Student: The target is a DUF1330 domain-containing protein from Alphaproteobacteria.

Its sequence: MNVNLTQTEFTQWYGAGNDGNAPTVAQWSEVLARPADKPVTLINFFKLREKARYDDKQDEVSGEDAFGKYAAVSIPTMERVGGKFLFVGPYKGMFLGQDEDWDLVAIGSYPDLQALVALYADEGYREVFHHRTAACERQKVIVCGD

The starting minibinder: SKRLRKEILEFLEKLEKKVLAAIEDPEELRRSREYFKQMYDIVRNPGSTRLYMRFGILVLAFKATSNAGLPVEAYLKAAEELLEIFRSNPN

The two are predicted to dock like this:
Amino acid sequence: MNVNLTQTEFTQWYGAGNDGNAPTVAQWSEVLARPADKPVTLINFFKLREKARYDDKQDEVSGEDAFGKYAAVSIPTMERVGGKFLFVGPYKGMFLGQDEDWDLVAIGSYPDLQALVALYADEGYREVFHHRTAACERQKVIVCGD
Amino acid sequence: SKRLRKEILEFLEKLEKKVLAAIEDPEELRRSREYFKQMYDIVRNPGSTRLYMRFGILVLAFKATSNAGLPVEAYLKAAEELLEIFRSNPN
Repeated sequence: MNVNLTQTEFTQWYGAGNDGNAPTVAQWSEVLARPADKPVTLINFFKLREKARYDDKQDEVSGEDAFGKYAAVSIPTMERVGGKFLFVGPYKGMFLGQDEDWDLVAIGSYPDLQALVALYADEGYREVFHHRTAACERQKVIVCGD
Repeated sequence: SKRLRKEILEFLEKLEKKVLAAIEDPEELRRSREYFKQMYDIVRNPGSTRLYMRFGILVLAFKATSNAGLPVEAYLKAAEELLEIFRSNPN
């Protein structure tokens, strides 16, 4: 019941995730089913566009500038909900496995599921998230934790 | 680029003066100085990419301004100034 309502709201705000820039319905369902009191860790990989793409149209704003607009708001919001960055650094290649191509890796820790939910539900965060979508050629977010 | 890094260092020096001026407690001063040391290290490290410098500095600048008890508007103004530095130095 509560999971379905939350999933519906997130999908309304972020879309269905068909382009890989937001969680799909199944991905929301999976993360929301985690134990409420256990920490959640997200490992974010970002590959930026040279030029941002808003509403499927190339813009003169660079991908880095668009990402900066997202970051300016998302960083304070993450701290306010109790999140913290465990790591932020440049992608430097694969130690093992097939080659991949990324620009930045950021690892965020949330003390519990509600902190993660509060981040994505925050009005200011929702208002700027499209800048992250516009900035990224590709992105991948891995869920880790207990 | 040398020019980008020089402008970021100058920006950080200005921000540091504002942040430290807002702090009276010696423990808070030490903590804020450590945040700024980390920002300088990021900029001076030849291995830092543009994106890492930008994102890493924003994270640390928020911690420093928040630690000083400054309103979030001080961080947002700093973030906008940093954005303009990167925009003015596209390479």

All structures and binding effects discussed here come from computational prediction, not laboratory measurement.

The first candidate is F62N, in the binder's third helix, where F62 rests against the target's I75, P76 and E79. If the starting design acquires it, which way does binding move?

Tutor: Probably nowhere; the prediction stays about flat. Asparagine still meets I75 and P76 but lets go of E79, so the aromatic ring seems dispensable. The starting design remains the incumbent, our best so far.

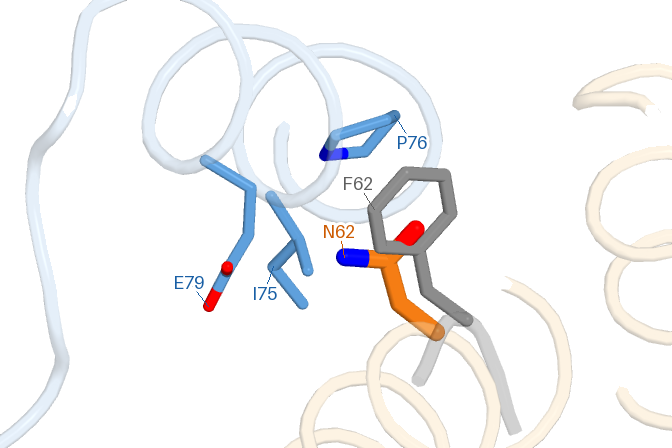
F62N beside target I75, P76 and E79, with the old side chain gray, the new one orange and target residues blue. The close-ups each come from a single predicted structure, whose polar contacts are dashed; the text follows the consensus of the predictions, so the two can differ.

Student: Binder G47, in a loop, makes a backbone hydrogen bond to target K92. Would you expect G47N to loosen the hold?

Tutor: No, the predicted hold is about the same. The bond disappears and asparagine only grazes K92, which suggests that this link contributes little. We keep glycine.

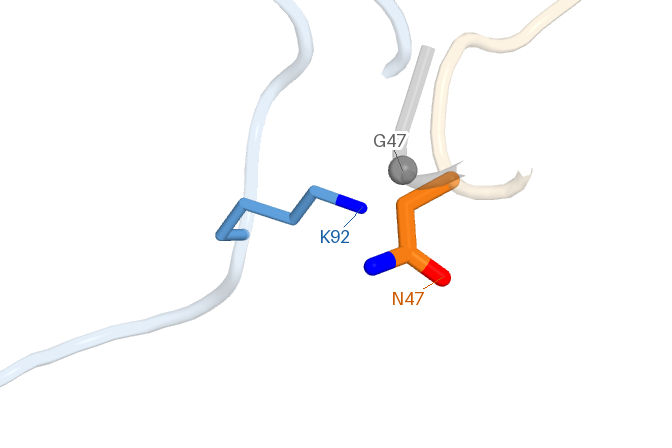
G47N beside target K92.

Student: Next comes F62Y with Y75R. Binder F62 meets target I75, P76 and E79, while binder Y75, in the fourth helix, touches P76 and hydrogen-bonds to the target's A72 backbone. Is the pair worth pursuing?

Tutor: No, it is predicted to bind far worse. The binder cannot be placed reliably, so there are no new contacts to interpret. Losing the tyrosine's grip at 75 may matter, but either mutation could be responsible.

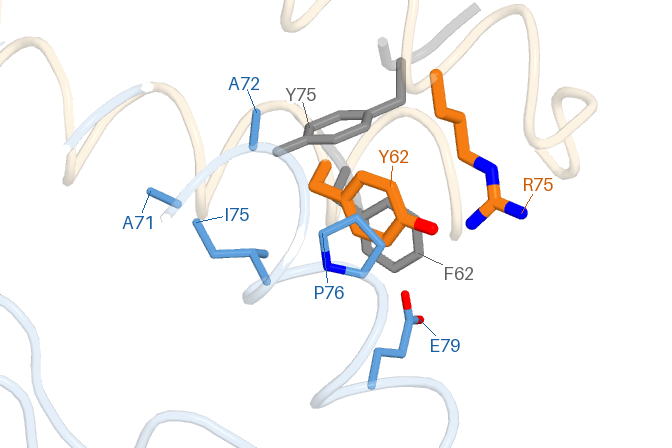
F62Y and Y75R with target A71, A72, I75, P76 and E79.

Student: K63, in the binder's third helix, has no consistent contact with the target. Quick check on K63Q: gain, loss, or wash?

Tutor: A wash, as modelled. Glutamine finds no lasting partner either, so the incumbent stands.

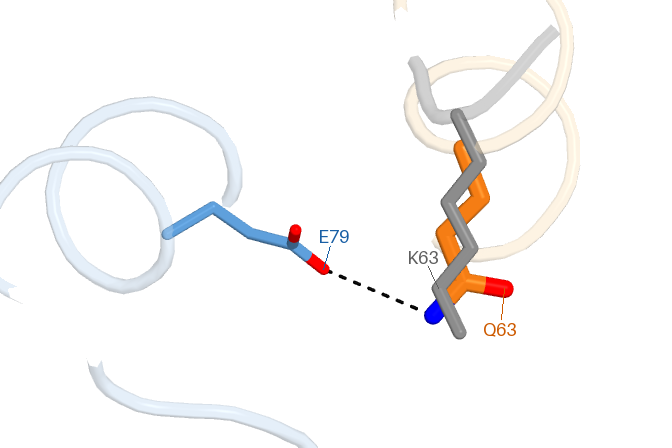
K63Q shown with target E79.

Student: Back to binder F62 and its patch of target I75, P76 and E79. Choose a label for F62H: beneficial, detrimental, or neutral.

Tutor: Beneficial, by prediction. Histidine keeps that packing and adds a hydrogen bond to E79. Its ring offers a flat surface, as phenylalanine's does, plus a nitrogen that can donate to a carboxylate. That bond, which asparagine does not form here, probably explains the gain. F62H joins the incumbent.

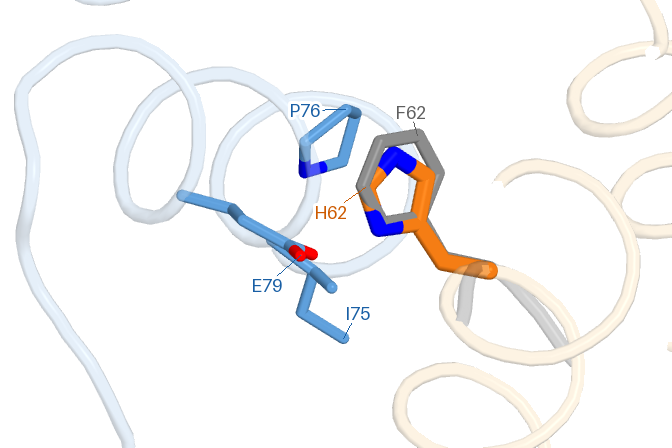
F62H beside target I75, P76 and E79.

Student: L76, in the binder's fourth helix, just brushes target A72. Suppose the incumbent takes on L76I. Where does binding go?

Tutor: Downward, the prediction says. Isoleucine has no stable target contact, and the interface shifts: binder L51 leaves target F67 and binder Y52 leaves target V88, while packing grows around target E64 and D65. Isoleucine branches close to the backbone and suits helices less well, so it may disturb how the binder sits. Leucine stays.

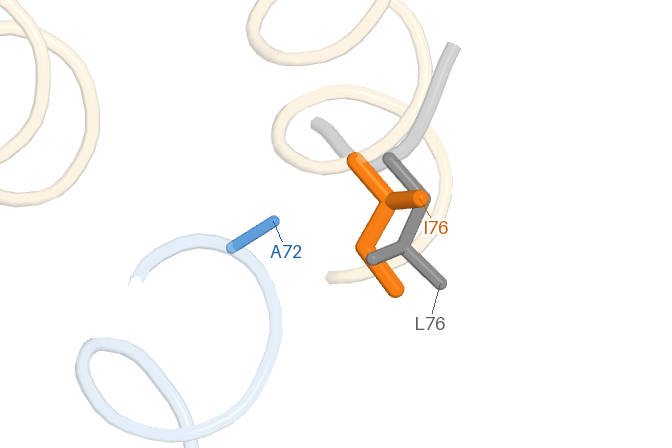
L76I shown with target A72.

Student: In the binder's third helix, R50 forms a salt bridge with target E64, and L51 nestles against target L48, F67, D103 and L104. Would R50M with L51H loosen the hold?

Tutor: Yes, the modelled hold loosens. Methionine hardly reaches E64. Histidine hydrogen-bonds to it and keeps most of leucine's neighbours, but loses F67. The cost could be the missing salt bridge, a polar ring in a largely hydrophobic patch, or both. Neither mutation is kept.

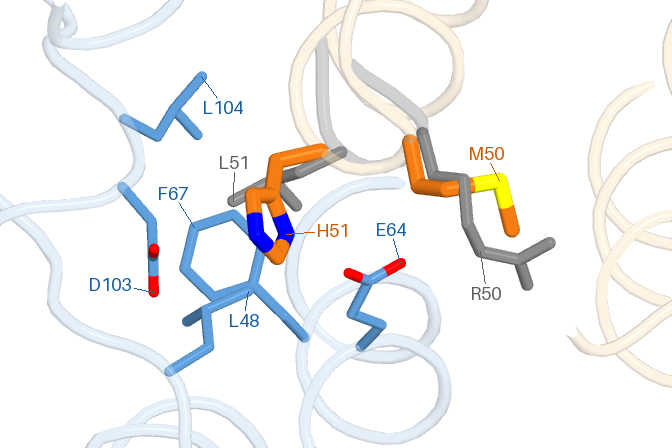
R50M and L51H with target L48, E64, F67, D103 and L104.

Student: Binder Y52, also in the third helix, lies along the target's strand residues V88, G89 and P90. Is Y52T worth pursuing?

Tutor: Yes, it is predicted to bind better, and it becomes the incumbent. Threonine only skims P90. Binder V72 now meets target P76, binder L51 trades target L48 and F67 for E64, and the bond from binder G47 to target K92 goes. The binder seems to settle differently, but these contacts do not readily explain the gain.

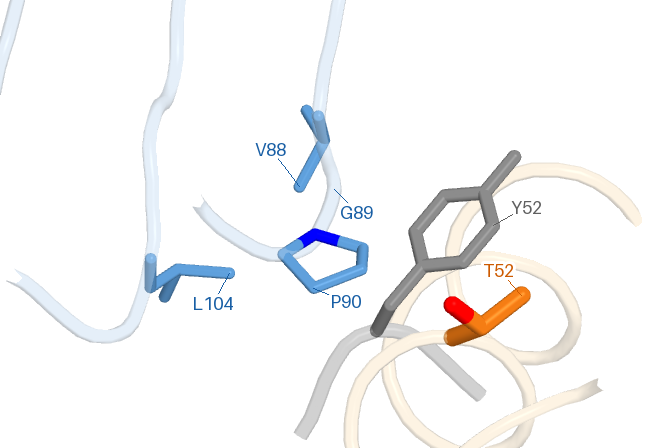
Y52T with target V88, G89, P90 and L104.

Student: F86, in the binder's fourth helix, makes only glancing contact with target D65. Is F86H a gain, a loss, or a wash?

Tutor: A predicted loss. Histidine's contact with D65 is just as faint, while binder F55 gains target G68 and loses V88. The effect may be indirect, and its cause is unclear. We keep phenylalanine.

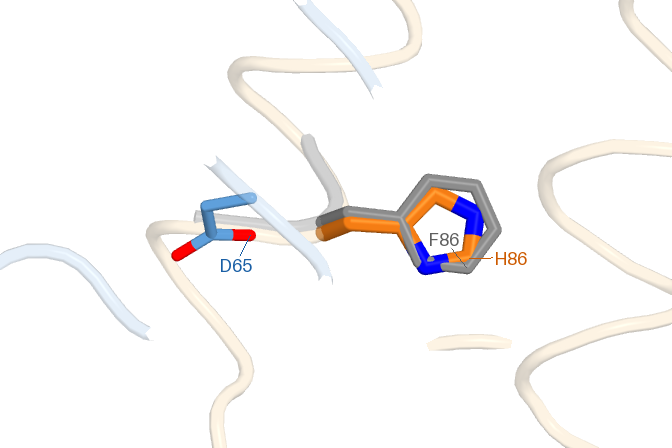
F86H beside target D65.

Student: Binder R54, in the third helix, forms salt bridges with target E64 and D65. Binder H62 touches target I75 and P76 and bonds to E79. Which label fits R54N with H62L?

Tutor: Strongly detrimental in the prediction, with no dependable bound arrangement. Asparagine lacks arginine's charge, and leucine cannot supply histidine's hydrogen bond. Giving up both may be too much, though their shares cannot be separated. The incumbent is unchanged.

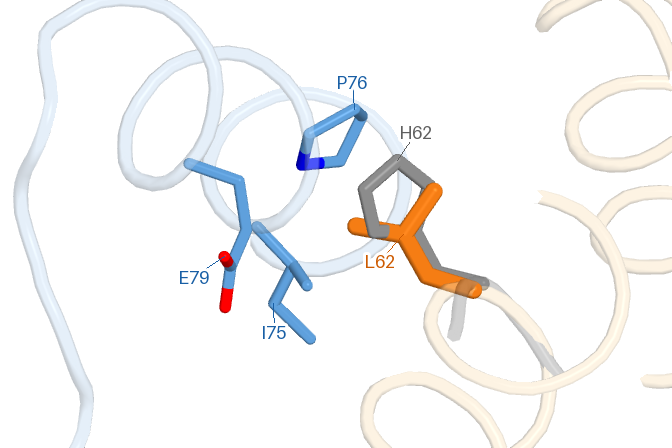
H62L, one mutation of the pair, with target I75, P76 and E79.

Student: F55, in the binder's third helix, sits among target F67, A71, V88 and L104. If the incumbent acquires F55W, which way does binding move?

Tutor: It is expected to stay about level. Tryptophan keeps A71 and V88 and exchanges F67 and L104 for the target's I75 and F85. Binder L58 gains target A72, while binder R54 loses its bridge to target D65. This hydrophobic surface apparently accepts a larger ring without rewarding it, so F55 stays.

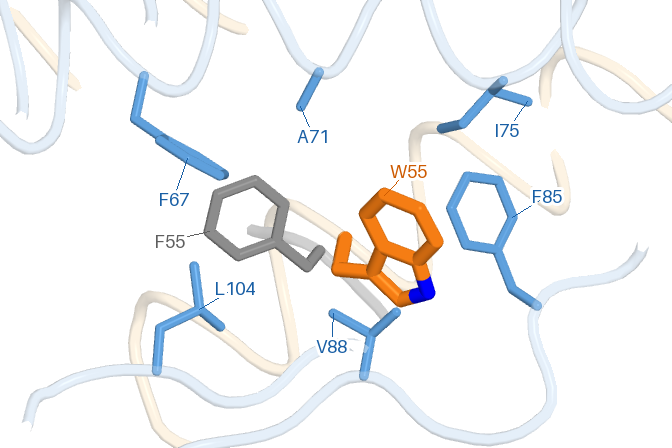
F55W among target F67, A71, I75, F85, V88 and L104.

Student: L83, in the binder's fourth helix, rests on target G68. Would you expect L83D to loosen the hold?

Tutor: Yes, the predicted hold is far weaker. Aspartate makes no lasting target contact, and binder V72 leaves target P76, although binder L51 and T52 gain some packing. Glycine leaves a bare spot on the target's helix that leucine can cover. A short, charged side chain probably covers it poorly and prefers water. Leucine is retained.

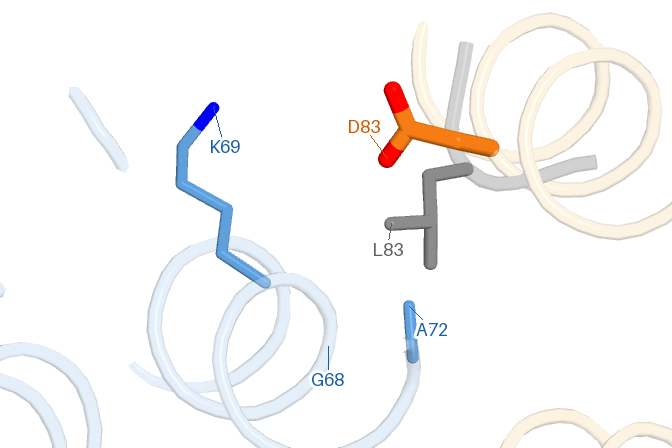
L83D with target G68, K69 and A72.

Student: Binder F55 again, against target F67, A71, V88 and L104. Is F55K worth pursuing?

Tutor: No, computed binding is far worse, and no reliable placement emerges. Lysine would bring a charge into a hydrophobic patch. Since tryptophan is tolerated, the likely requirement is a large nonpolar surface. F55 remains.

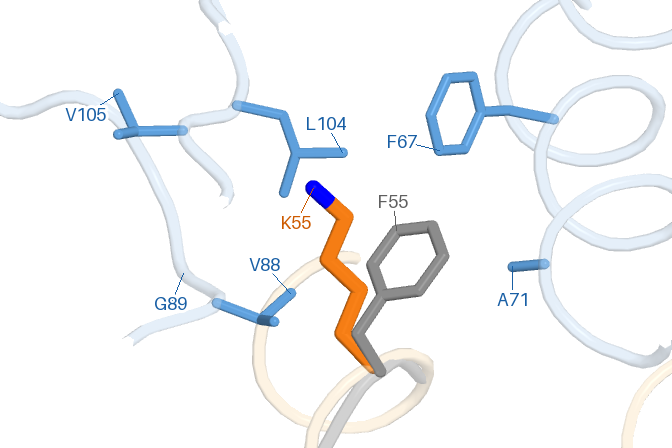
F55K laid onto the earlier design's pose, with target F67, A71, V88, G89, L104 and V105.

Student: The binder's loop residue T49 lightly touches target P90 and K92, and its L76 grazes target A72. T49W with L76E: gain, loss, or wash?

Tutor: A large predicted loss. Tryptophan settles against P90, but glutamate finds no steady partner. Binder H62, V72 and Y75 lose packing against target I75, P76 and A72, respectively, despite some added contacts elsewhere. Weaker packing along that target helix may be the cause, but neither mutation can be blamed alone. Both are dropped.

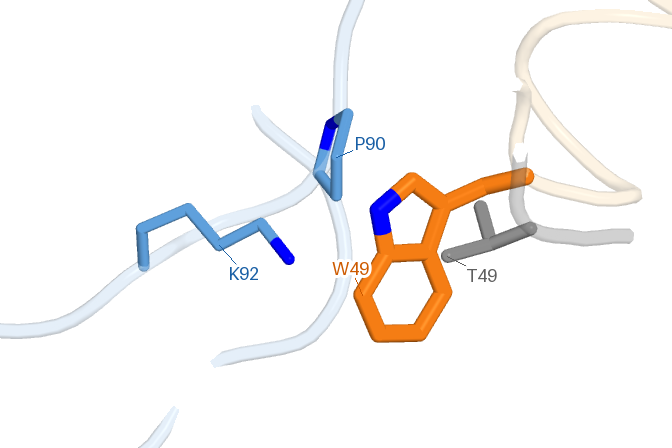
T49W, one mutation of the pair, with target P90 and K92.

Student: Binder T52 skims target P90, and binder R54 lies against target E64, pairing its charge with E64 and D65. Is T52Y with R54M beneficial, detrimental, or neutral?

Tutor: Beneficial, as computed, and this is the new incumbent. Tyrosine covers target V88, G89, P90 and L104, while methionine lies against E64 without the salt bridges. Binder G47 regains its bond to target K92, and binder L51 returns to target L48.

With tyrosine restored, this candidate differs from the earlier F62H incumbent only by R54M, so methionine appears preferable in that setting, perhaps because packing matters more here than exposed charge pairs. Whether tyrosine beats threonine alongside methionine is unresolved.

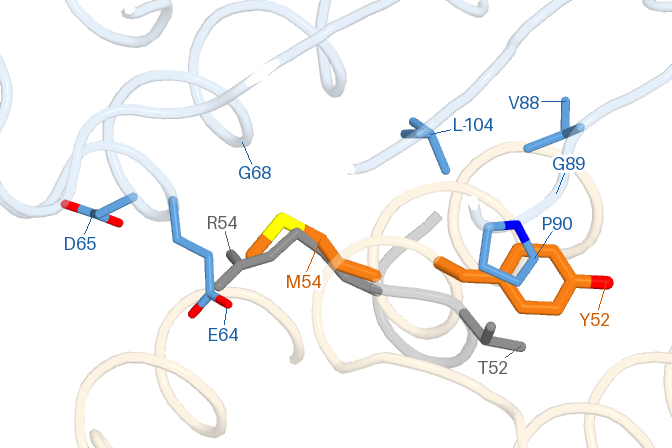
T52Y and R54M with target E64, D65, G68, V88, G89, P90 and L104.

Student: Binder M54 now leans on target E64. Suppose we make M54E. Where does binding go?

Tutor: Most likely downward, according to the prediction. Glutamate puts a negative charge near target D65, so repulsion is a plausible cause. Binder R50 and L58 also lose packing, and binder K63 loses a salt bridge it makes with target E79 in the incumbent. Methionine stays.

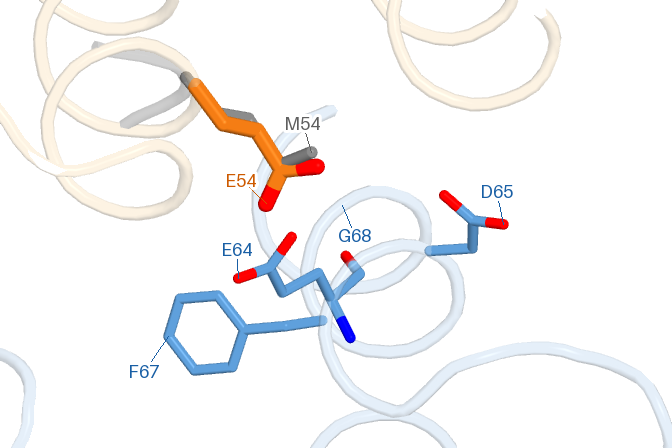
M54E with target E64, D65, F67 and G68.

Student: Binder E24, in a loop, has no regular target contact, while binder H62 lies against target I75, P76 and E79 and bonds to the last. Would E24K with H62S loosen the hold?

Tutor: No, the modelled hold is essentially unchanged, and so the incumbent stands. Lysine finds no steady partner. Serine gives up the packing, and binder K63 loses its salt bridge, yet serine still hydrogen-bonds to E79. That supports the idea that the bond matters more than bulk at 62, although E24K clouds the comparison.

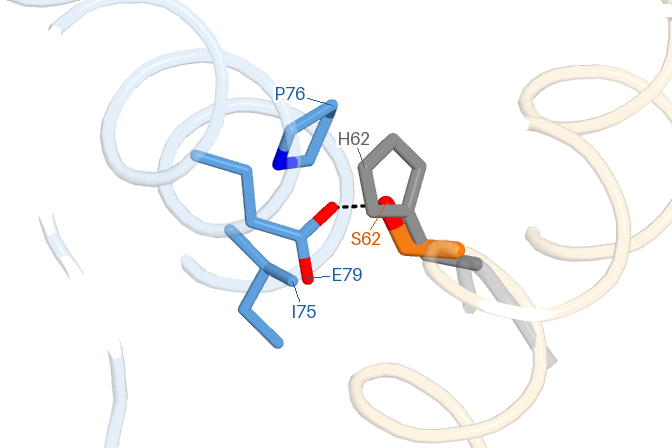
H62S, one mutation of the pair, with target I75, P76 and E79.

Student: In the binder's third helix, L51 contacts target L48, F67 and L104, and L58 contacts target A71 and I75. Is L51A with L58R worth pursuing?

Tutor: No, it is predicted to bind far worse. Alanine scarcely reaches target L48, E64 and L104, and arginine lies on G68 instead of A71 and I75. Binder L83 loses G68, binder Y75 loses its bond to target A72, and binder R87 ends up near the target's likewise positive K69. Removing both leucines probably strips away important hydrophobic packing, in unknown shares.

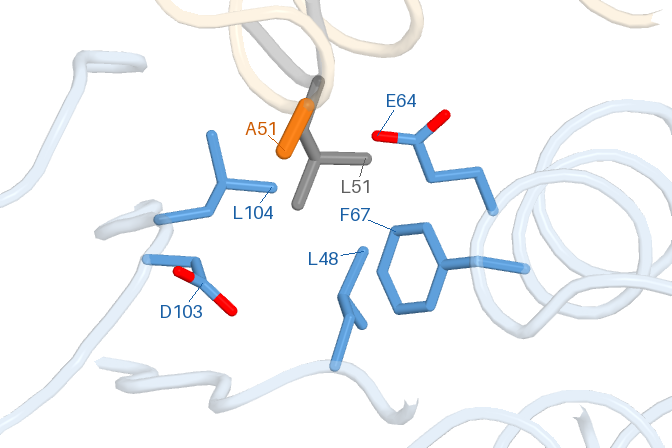
L51A, one mutation of the pair, with target L48, E64, F67, D103 and L104.

Student: Which design comes out best overall?

Tutor: The incumbent, carrying R54M and F62H, with position 52 back at tyrosine. It is predicted to bind far better than the start, and its interface is modelled with confidence.

Its sequence: SKRLRKEILEFLEKLEKKVLAAIEDPEELRRSREYFKQMYDIVRNPGSTRLYMMFGILVLAHKATSNAGLPVEAYLKAAEELLEIFRSNPN

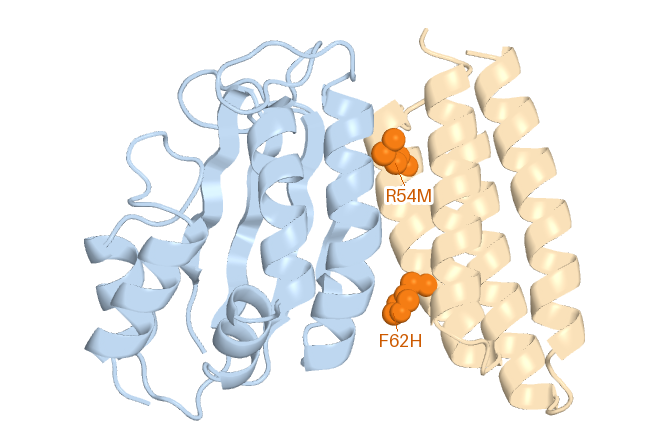
The whole final complex, with the target pale blue, the binder pale orange and the side chains changed by R54M and F62H as orange spheres.

Student: What does this target want from a binder?

Tutor: The predictions favor a hydrophobic helix face spanning the target's helix and strands. Binder L51 covers target L48, F67 and L104. Binder F55 occupies the middle, where tryptophan also fits, and binder L58 and V59 gather around target I75. From the fourth helix, binder Y75 bonds to the target's A72 backbone, and binder L83 covers target G68.

At the edges, they favor a hydrogen-bond donor at binder position 62 that reaches target E79, and methionine at 54 beside target E64, with binder R50 supplying a salt bridge. Position 52 can work as tyrosine or threonine. The binder's L76 and F86 are best kept, despite their faint contacts.

They argue against lysine at 55 and acidic side chains at 54 or 83. With less certainty, since the evidence comes from paired mutations, they also discourage giving up the leucines at 51 and 58 or the tyrosine at 75.